# Reading a minibinder interface on a Lactococcus LysR-type protein

The binder covers a mostly helical surface where hydrophobic side chains lie among charged and polar ones. The target is an HTH lysR-type domain-containing protein from Lactococcus, possibly a single domain of it, and the binder is a 93-residue minibinder.

Target sequence: MFALLETFIAVFETKSFTRAASQCFISQPTATVRIKKLEEELKVQLFSRGQHQEVIPTESAHLLYPKALKTLNDWNELQFSFKKSDA

Starting binder: QLIRTEEELKEFSAEISRKISRFRREFRRERRKGNRRAMRRVIERGKEEHYELHREFRRGFPAEENSEETIRVYRALYRMGRYLTLFARQAQQ

Predicted starting complex, target first:
């Protein structure tokens, strides 16, 4: 799930599956599969294609973006607690 | 610092952005010199700052979690982590 959200954020910010894949250190086909899986799990469309292969975020993507950022930051914070012990 | 105002959130996101810019300049400088040990030290300092910024943000609550100011803080914190990951990979080459 977190890898799907990371890939989503990258596509949302770059408007490009190729650039997003590079930022996530994965192949472009893997990035595409991850976005499709996320769309299936959320039962929404997050990206559409324009006539010139333009990546267009949907309204659902705009709604998801701030929630995805918060979720990943909370996850990072949880992981920090175990690495830096709060004792 | 229980409830954060919009102005406090703006100041916090700006602080994070300035730290990101400084971190990027420092890392790129050491990369140009070919100094891998210095590159790693810059990354370790950036990781410590990233951790402390997360802790500092947690000390309070945004008045509205979906406000533009709150989202800017989340984005800045996330972006800092992404730069740290990118540069760590570059330092291992």
């Amino acid at each position: 799930m977190f890898a799907l959200l990371e890939t989503f954020i990258a596509v949302f910010e770059t408007k490009s599956f190729t650039r997003a894949a590079s930022q996530c250190f994965i192949s472009q086909p893997t990035a595409t599969v991850r976005i499709k899986k996320l769309e299936e799990e959320l039962k929404v469309q997050l990206f559409s294609r324009g006539q010139h292969q333009e990546v267009i975020p949907t309204e659902s993507a705009h709604l998801l973006y701030p929630k995805a950022l918060k979720t990943l930051n909370d996850w990072n914070e949880l992981q920090f607690s175990f690495k830096k012990s709060d004792a | 610092q229980l409830i954060r105002t919009e102005e406090e959130l703006k100041e916090f996101s700006a602080e994070i952005s300035r730290k990101i810019s400084r971190f990027r300049r420092e890392f790129r400088r050491e990369r140009r010199k070919g100094n891998r040990r210095a590159m790693r030290r810059v990354i370790e300092r950036g990781k410590e700052e990233h951790y402390e910024l997360h802790r500092e943000f947690r000390r309070g609550f945004p008045a509205e979690e979906n406000s533009e100011e709150t989202i800017r803080v989340y984005r800045a914190l996330y972006r800092m982590g992404r730069y740290l990951t990118l540069f760590a990979r570059q330092a291992q080459q």

At the outset, binder helix 2 lies against target N73, E77, F80 and K84, while helix 3 runs from target P66 past L69 and I9 to F25. All structures and binding effects here are computed by a model, not measured.

Every substitution is in the binder. Each variant is made from, and compared with, the working design, which changes only when a variant is predicted to be better.

## Around target F25 and F80

R82 hydrogen-bonds to the backbone of target Q23, and T85 grazes target F25. What do R82K and T85I do together?

Prediction: Computed binding goes down. K82 has no lasting contact, and I85 only brushes target F80. Lysine may be a poor stand-in for arginine's longer, hydrogen-bonding side chain, though the two substitutions are not separated.

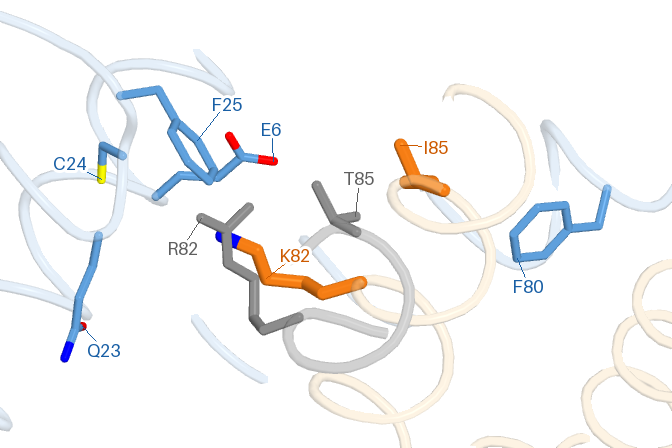
R82K and T85I near target Q23, F25 and F80, with old side chains gray, new ones orange and target residues blue. These views use one predicted model apiece and draw its polar contacts as dashes; the discussion ignores those that don't recur across predictions.

R40 makes no regular contact with the target, while Y51 rests on target F80 and K84. How does R40K with Y51V fare?

Prediction: The modelled interface improves, and this variant becomes the working design. V51 packs against target E77 and F80, while K40 stays clear. Binder H54, I71 and L84 gain contacts with target D74, Y65 and F80, respectively. The compact valine may let the helices settle closer, although it is not tested alone.

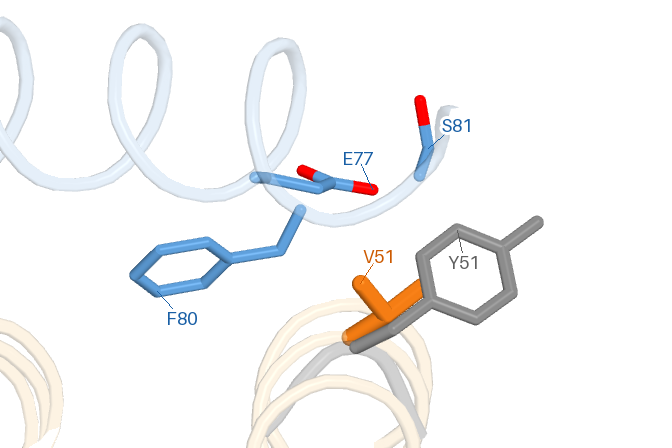
Y51V beside target E77, F80 and S81, with the old binder overlaid on the new pose.

## Helix 3 and the neighboring loop

I71 sits against target Y65 and P66, and L77 skims target N73. What follows from I71L with L77S?

Prediction: Computed binding is essentially unchanged. L71 keeps only target P66, S77 hydrogen-bonds to target N73, and binder R75 meets target Y65. Binder R58 loses its salt bridge to target E77, so gains and losses may cancel.

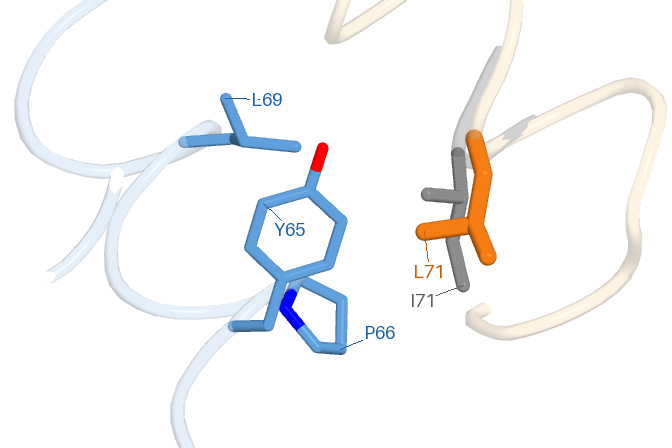
I71L next to target Y65, P66 and L69.

In the loop, E64 lightly touches target K70. Does the charge reversal E64K matter?

Prediction: The score is about level. K64 holds no contact, suggesting that this glancing interaction contributes little.

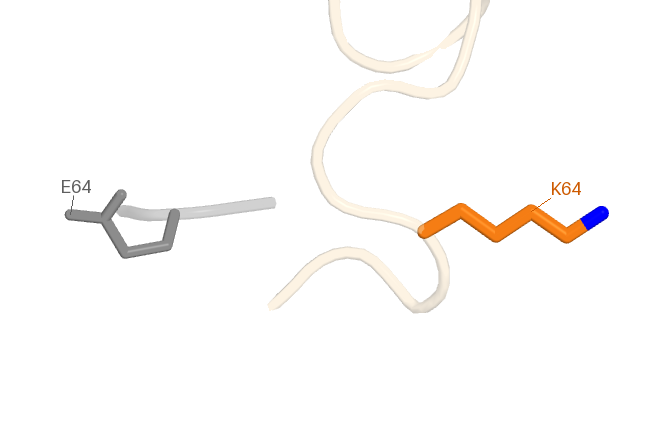
E64K, with the old binder overlaid on the new pose and no target residue near enough to draw.

R58 forms a salt bridge with target E77, and R75 brushes target E13, Y65 and L69. How do R58H and R75Y change things?

Prediction: This is a much poorer predicted binder. H58 hydrogen-bonds to target E77 and Y75 packs on target E13 and L69, but binder V51 and H54 lose target E77 and D74, respectively. Removing two positive charges that face acidic residues may cost more than the new packing repays.

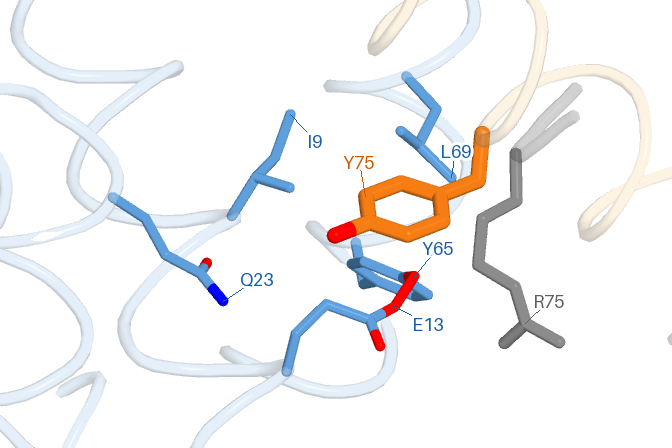
R75Y among target I9, E13, Y65 and L69.

E65 grazes target K70, and R75 lies at the edge of target E13, Y65 and L69. What about E65D with R75M?

Prediction: The pair is computed to be unfavorable. D65 still grazes target K70, M75 no longer reaches target E13, and binder I71 slips off target Y65. The loss of a positive charge near that glutamate is one possible cause.

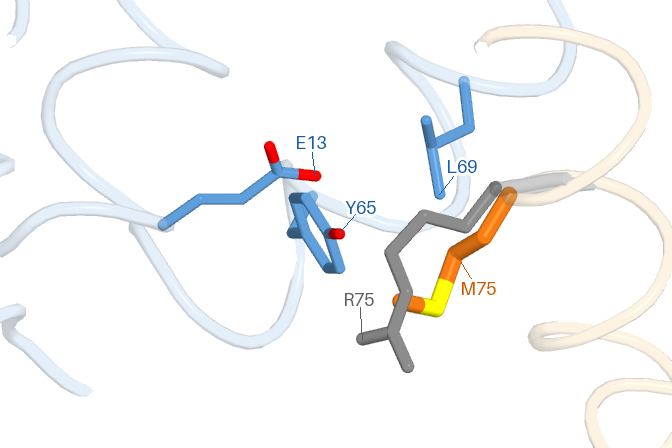
R75M near target E13, Y65 and L69.

G81 has only faint contact with target N76 and F80. What happens when G81L adds a side chain?

Prediction: The modelled interface deteriorates. L81 packs against target N73, N76 and F80, and binder R75 and R89 also gain contacts. However, binder R58 loses its salt bridge, I71 loses target Y65, and R82 loses its backbone hydrogen bond. Leucine may act as a wedge that disturbs the fit elsewhere.

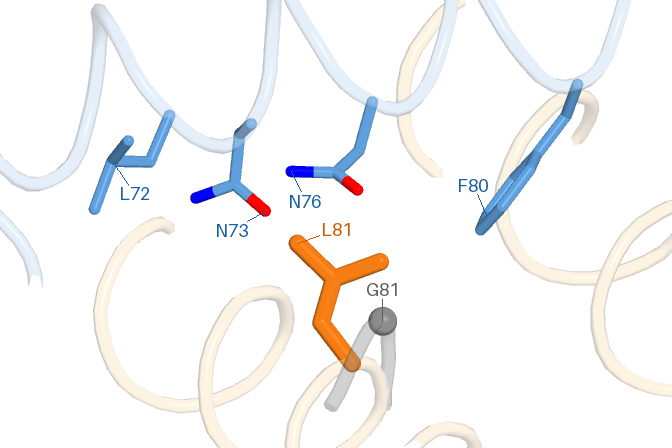
G81L facing target L72, N73, N76 and F80.

A63, in the loop, just reaches target K70. How does A63E compare?

Prediction: Computed binding holds about steady. E63 forms no lasting contact, so a nearby opposite charge does not guarantee a salt bridge.

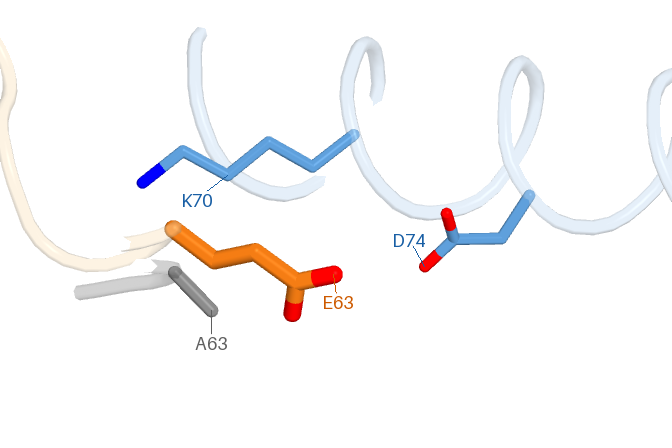
A63E with target K70 and D74.

## Along the target helix from Y65 to F80

K47 leans on target F80, and R58 pairs with target E77. What is the effect of K47E with R58K?

Prediction: The variant is inferior by the score. Neither new residue keeps a target contact. Binder V51, H54 and I71 each lose a partner, while H54 picks up target F80 and E65 meets target K70. Helix 2 appears to lose some of its hold, but either substitution could be responsible.

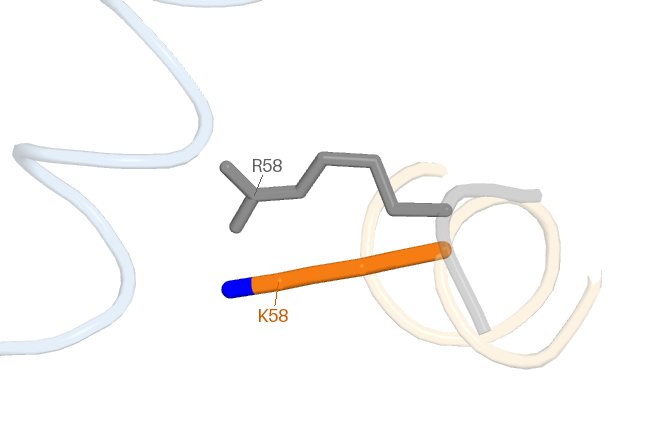
R58K, with the old binder overlaid on the new pose and no target residue close enough to show.

I71 covers target Y65 and P66. What does I71W do on its own?

Prediction: Computed binding falls. W71 retains target P66 but loses Y65, which suggests that the broad ring fits this spot less well than a branched aliphatic chain.

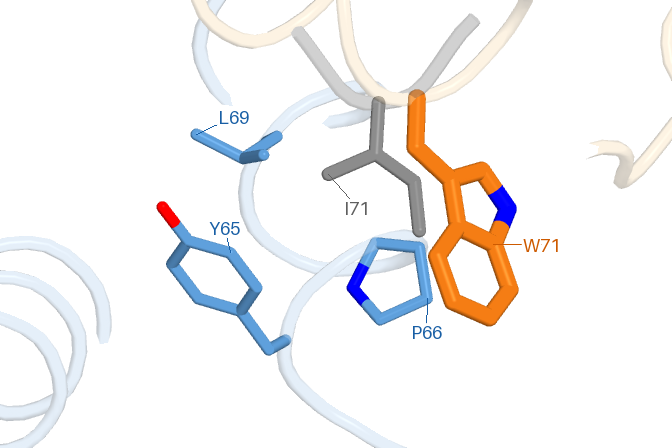
I71W against target Y65, P66 and L69.

R75 skims target E13, Y65 and L69. Y78 packs on target I9, L69 and L72 and makes a backbone hydrogen bond with target N73. Where do R75K and Y78R lead?

Prediction: The modelled interface deteriorates sharply. K75 keeps the same light contacts. R78 gains a salt bridge to target E6 and retains I9 and N73, but leaves both target leucines, and binder R82 loses its bond to target Q23. A charge pair probably cannot replace a ring covering this hydrophobic patch, though R75K may contribute.

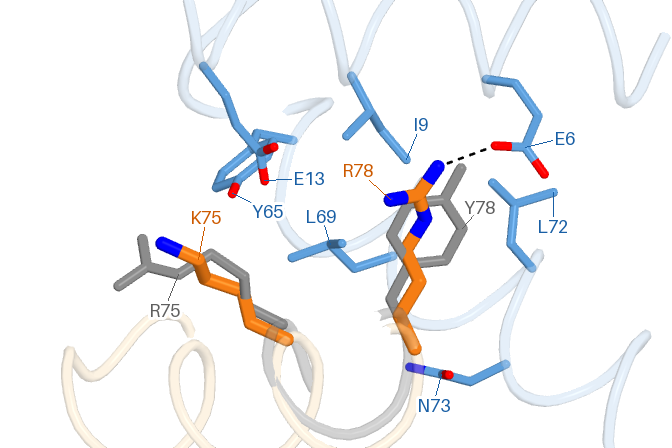
Y78R and R75K near target E6, I9, E13, L69, L72 and N73.

N66 rests on target P66, while Y78 spans target I9, L69 and L72 and bonds to N73. How does N66D with Y78V turn out?

Prediction: It is a poorer predicted binder, and the pose shifts. V78 reaches only target L69, D66 merely brushes target K70, and the contacts of helix 2 rearrange. Valine is hydrophobic but likely too short to cover the patch, although N66D may share the cost.

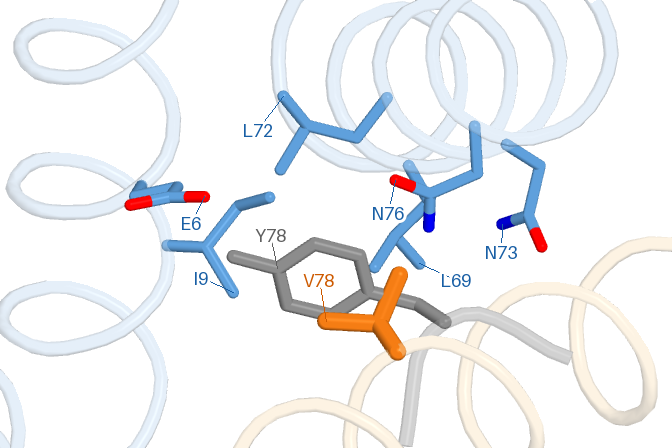
Y78V with target I9, L69, L72 and N73.

V51 packs against target E77 and F80, and L77 grazes target N73. What comes of V51K with L77Y?

Prediction: Computed binding drops steeply. K51 gives up both partners and just skims target S85. Y77 packs on target N73, while binder H54 loses target N73 and D74, and R58 loses its salt bridge. The long lysine may suit its site poorly, the tyrosine may crowd H54, or both.

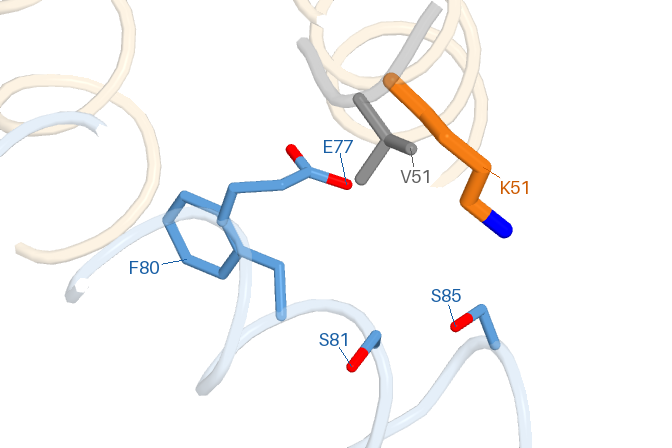
V51K near target E77, F80, S81 and S85.

V51 lies on target E77 and F80, and R55 lightly touches that same glutamate. How do V51I and R55L perform?

Prediction: Together they are computed to be unfavorable. I51 keeps only target F80, while L55 and binder E52 engage target K84. Despite other gains, binder K47, H54 and I71 lose target F80, D74 and Y65, respectively. Extra bulk at 51 or the lost charge at 55 may draw helix 2 out of place.

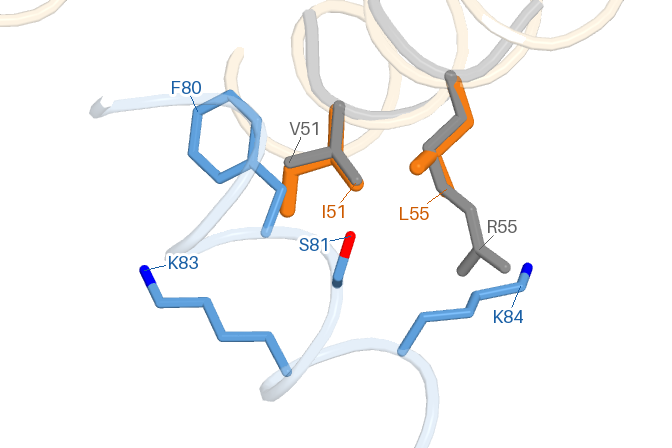
V51I and R55L near target F80, S81, K83 and K84, with the old binder overlaid on the new pose.

## The rim and the center of the interface

Q92, near the tip of helix 3, has no regular target contact. Does Q92L make a difference?

Prediction: The score hardly moves. L92 also stays off the target, and new packing by binder E44 on target K84 and R75 on target E13 brings no evident benefit.

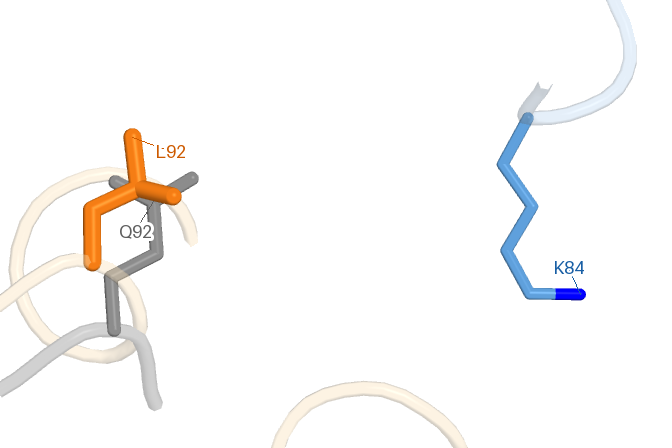
Q92L with target K84.

I71 nestles against target Y65 and P66. How does I71F compare?

Prediction: It is far inferior by the score. F71 keeps both partners and adds target L69, but binder Y74 loses that leucine. As with tryptophan, a ring may be too bulky here, in this case displacing a neighbor's packing.

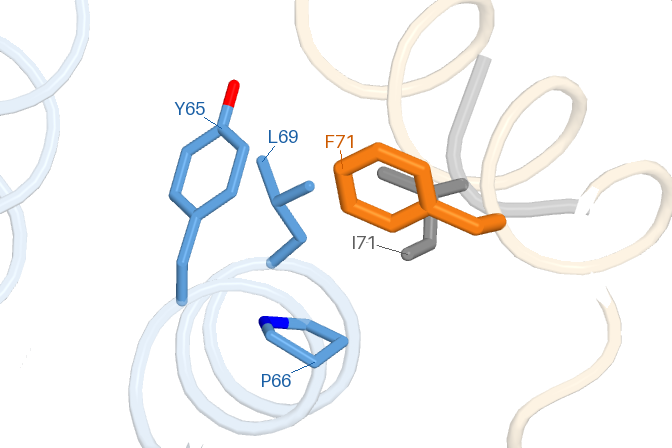
I71F beside target Y65, P66 and L69.

H50 packs on target F80. What does H50F change?

Prediction: Computed binding goes up, and this variant becomes the working design. F50 packs against target N73, N76, E77 and F80. The larger, nonpolar ring probably fills this stretch of helix surface more fully, enough to outweigh the loss of the salt bridge between binder R58 and target E77.

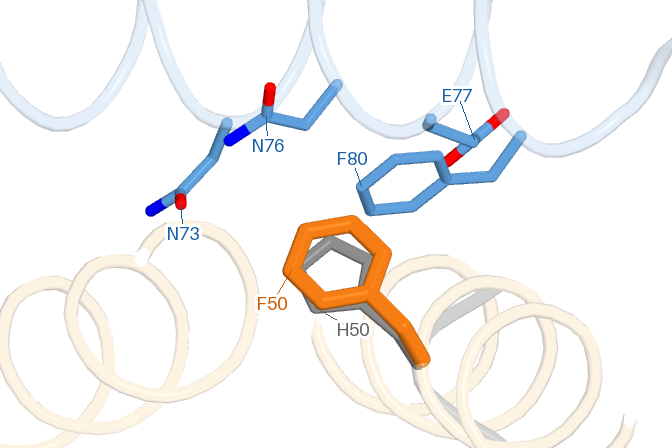
H50F against target N73, N76, E77 and F80.

F61, in the loop, makes no lasting contact with the target. What results from F61A?

Prediction: The modelled interface is neither better nor worse to any clear degree. A61 is also out of contact, consistent with a position that does little for predicted binding.

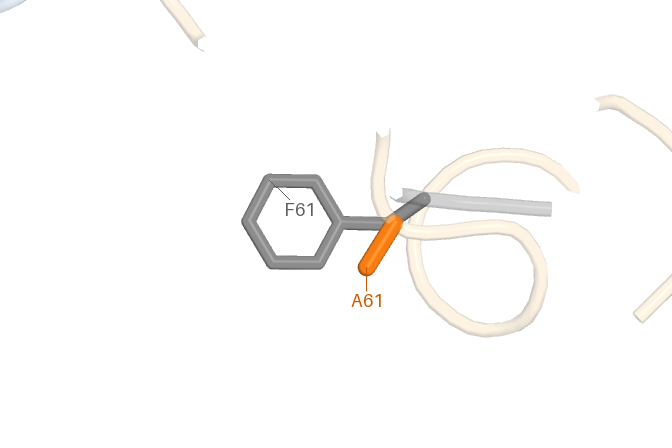
F61A, with no target residue near enough to draw.

## What the target wants from a binder

The best design carries R40K, H50F and Y51V. It is a far better predicted binder than the start, and its interface is modelled with confidence.

Final binder: QLIRTEEELKEFSAEISRKISRFRREFRRERRKGNRRAMKRVIERGKEEFVELHREFRRGFPAEENSEETIRVYRALYRMGRYLTLFARQAQQ

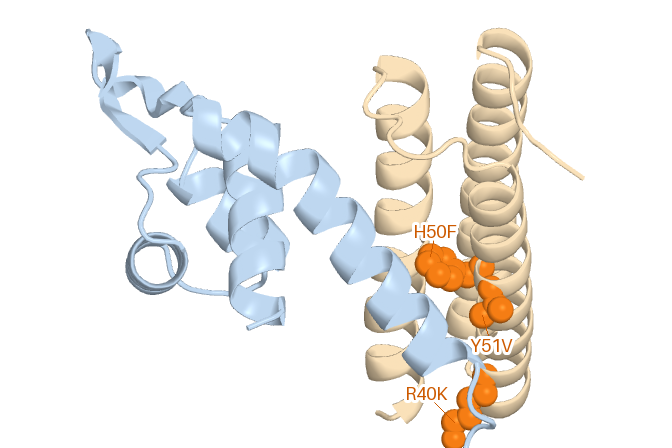
The whole final complex, with the target pale blue, the binder pale orange and side chains that differ from the start as orange spheres.

The predictions favor hydrophobic cover on two patches. Around target F80, they favor phenylalanine at binder position 50 and, less certainly, a compact valine at 51, with K47 and L84 packing alongside. On the patch that includes target I9, L69 and L72, they favor keeping the broad ring of Y78. Nearby, Y74 lies on target L69 and K70, and position 71 suits a branched aliphatic residue against target Y65 and P66.

Polar contacts border these patches. In the final model, binder H54 hydrogen-bonds to target D74 and E77, R55 pairs with target E77, and R58 with target D74. Binder R82 reaches target E6 and the Q23 backbone. Keeping the arginines at 55, 58, 75 and 82 is the cautious choice, since every variant replacing one is predicted to bind less well, although each also carries a second substitution.

The predictions argue against aromatic rings at 71 and leucine in place of G81 and, from paired substitutions only, against lysine at 51 or a small or charged residue at 78. The substitutions tried at 61, 63, 64 and 92 make little difference. Added contacts appear to help only when the surrounding hydrophobic packing survives.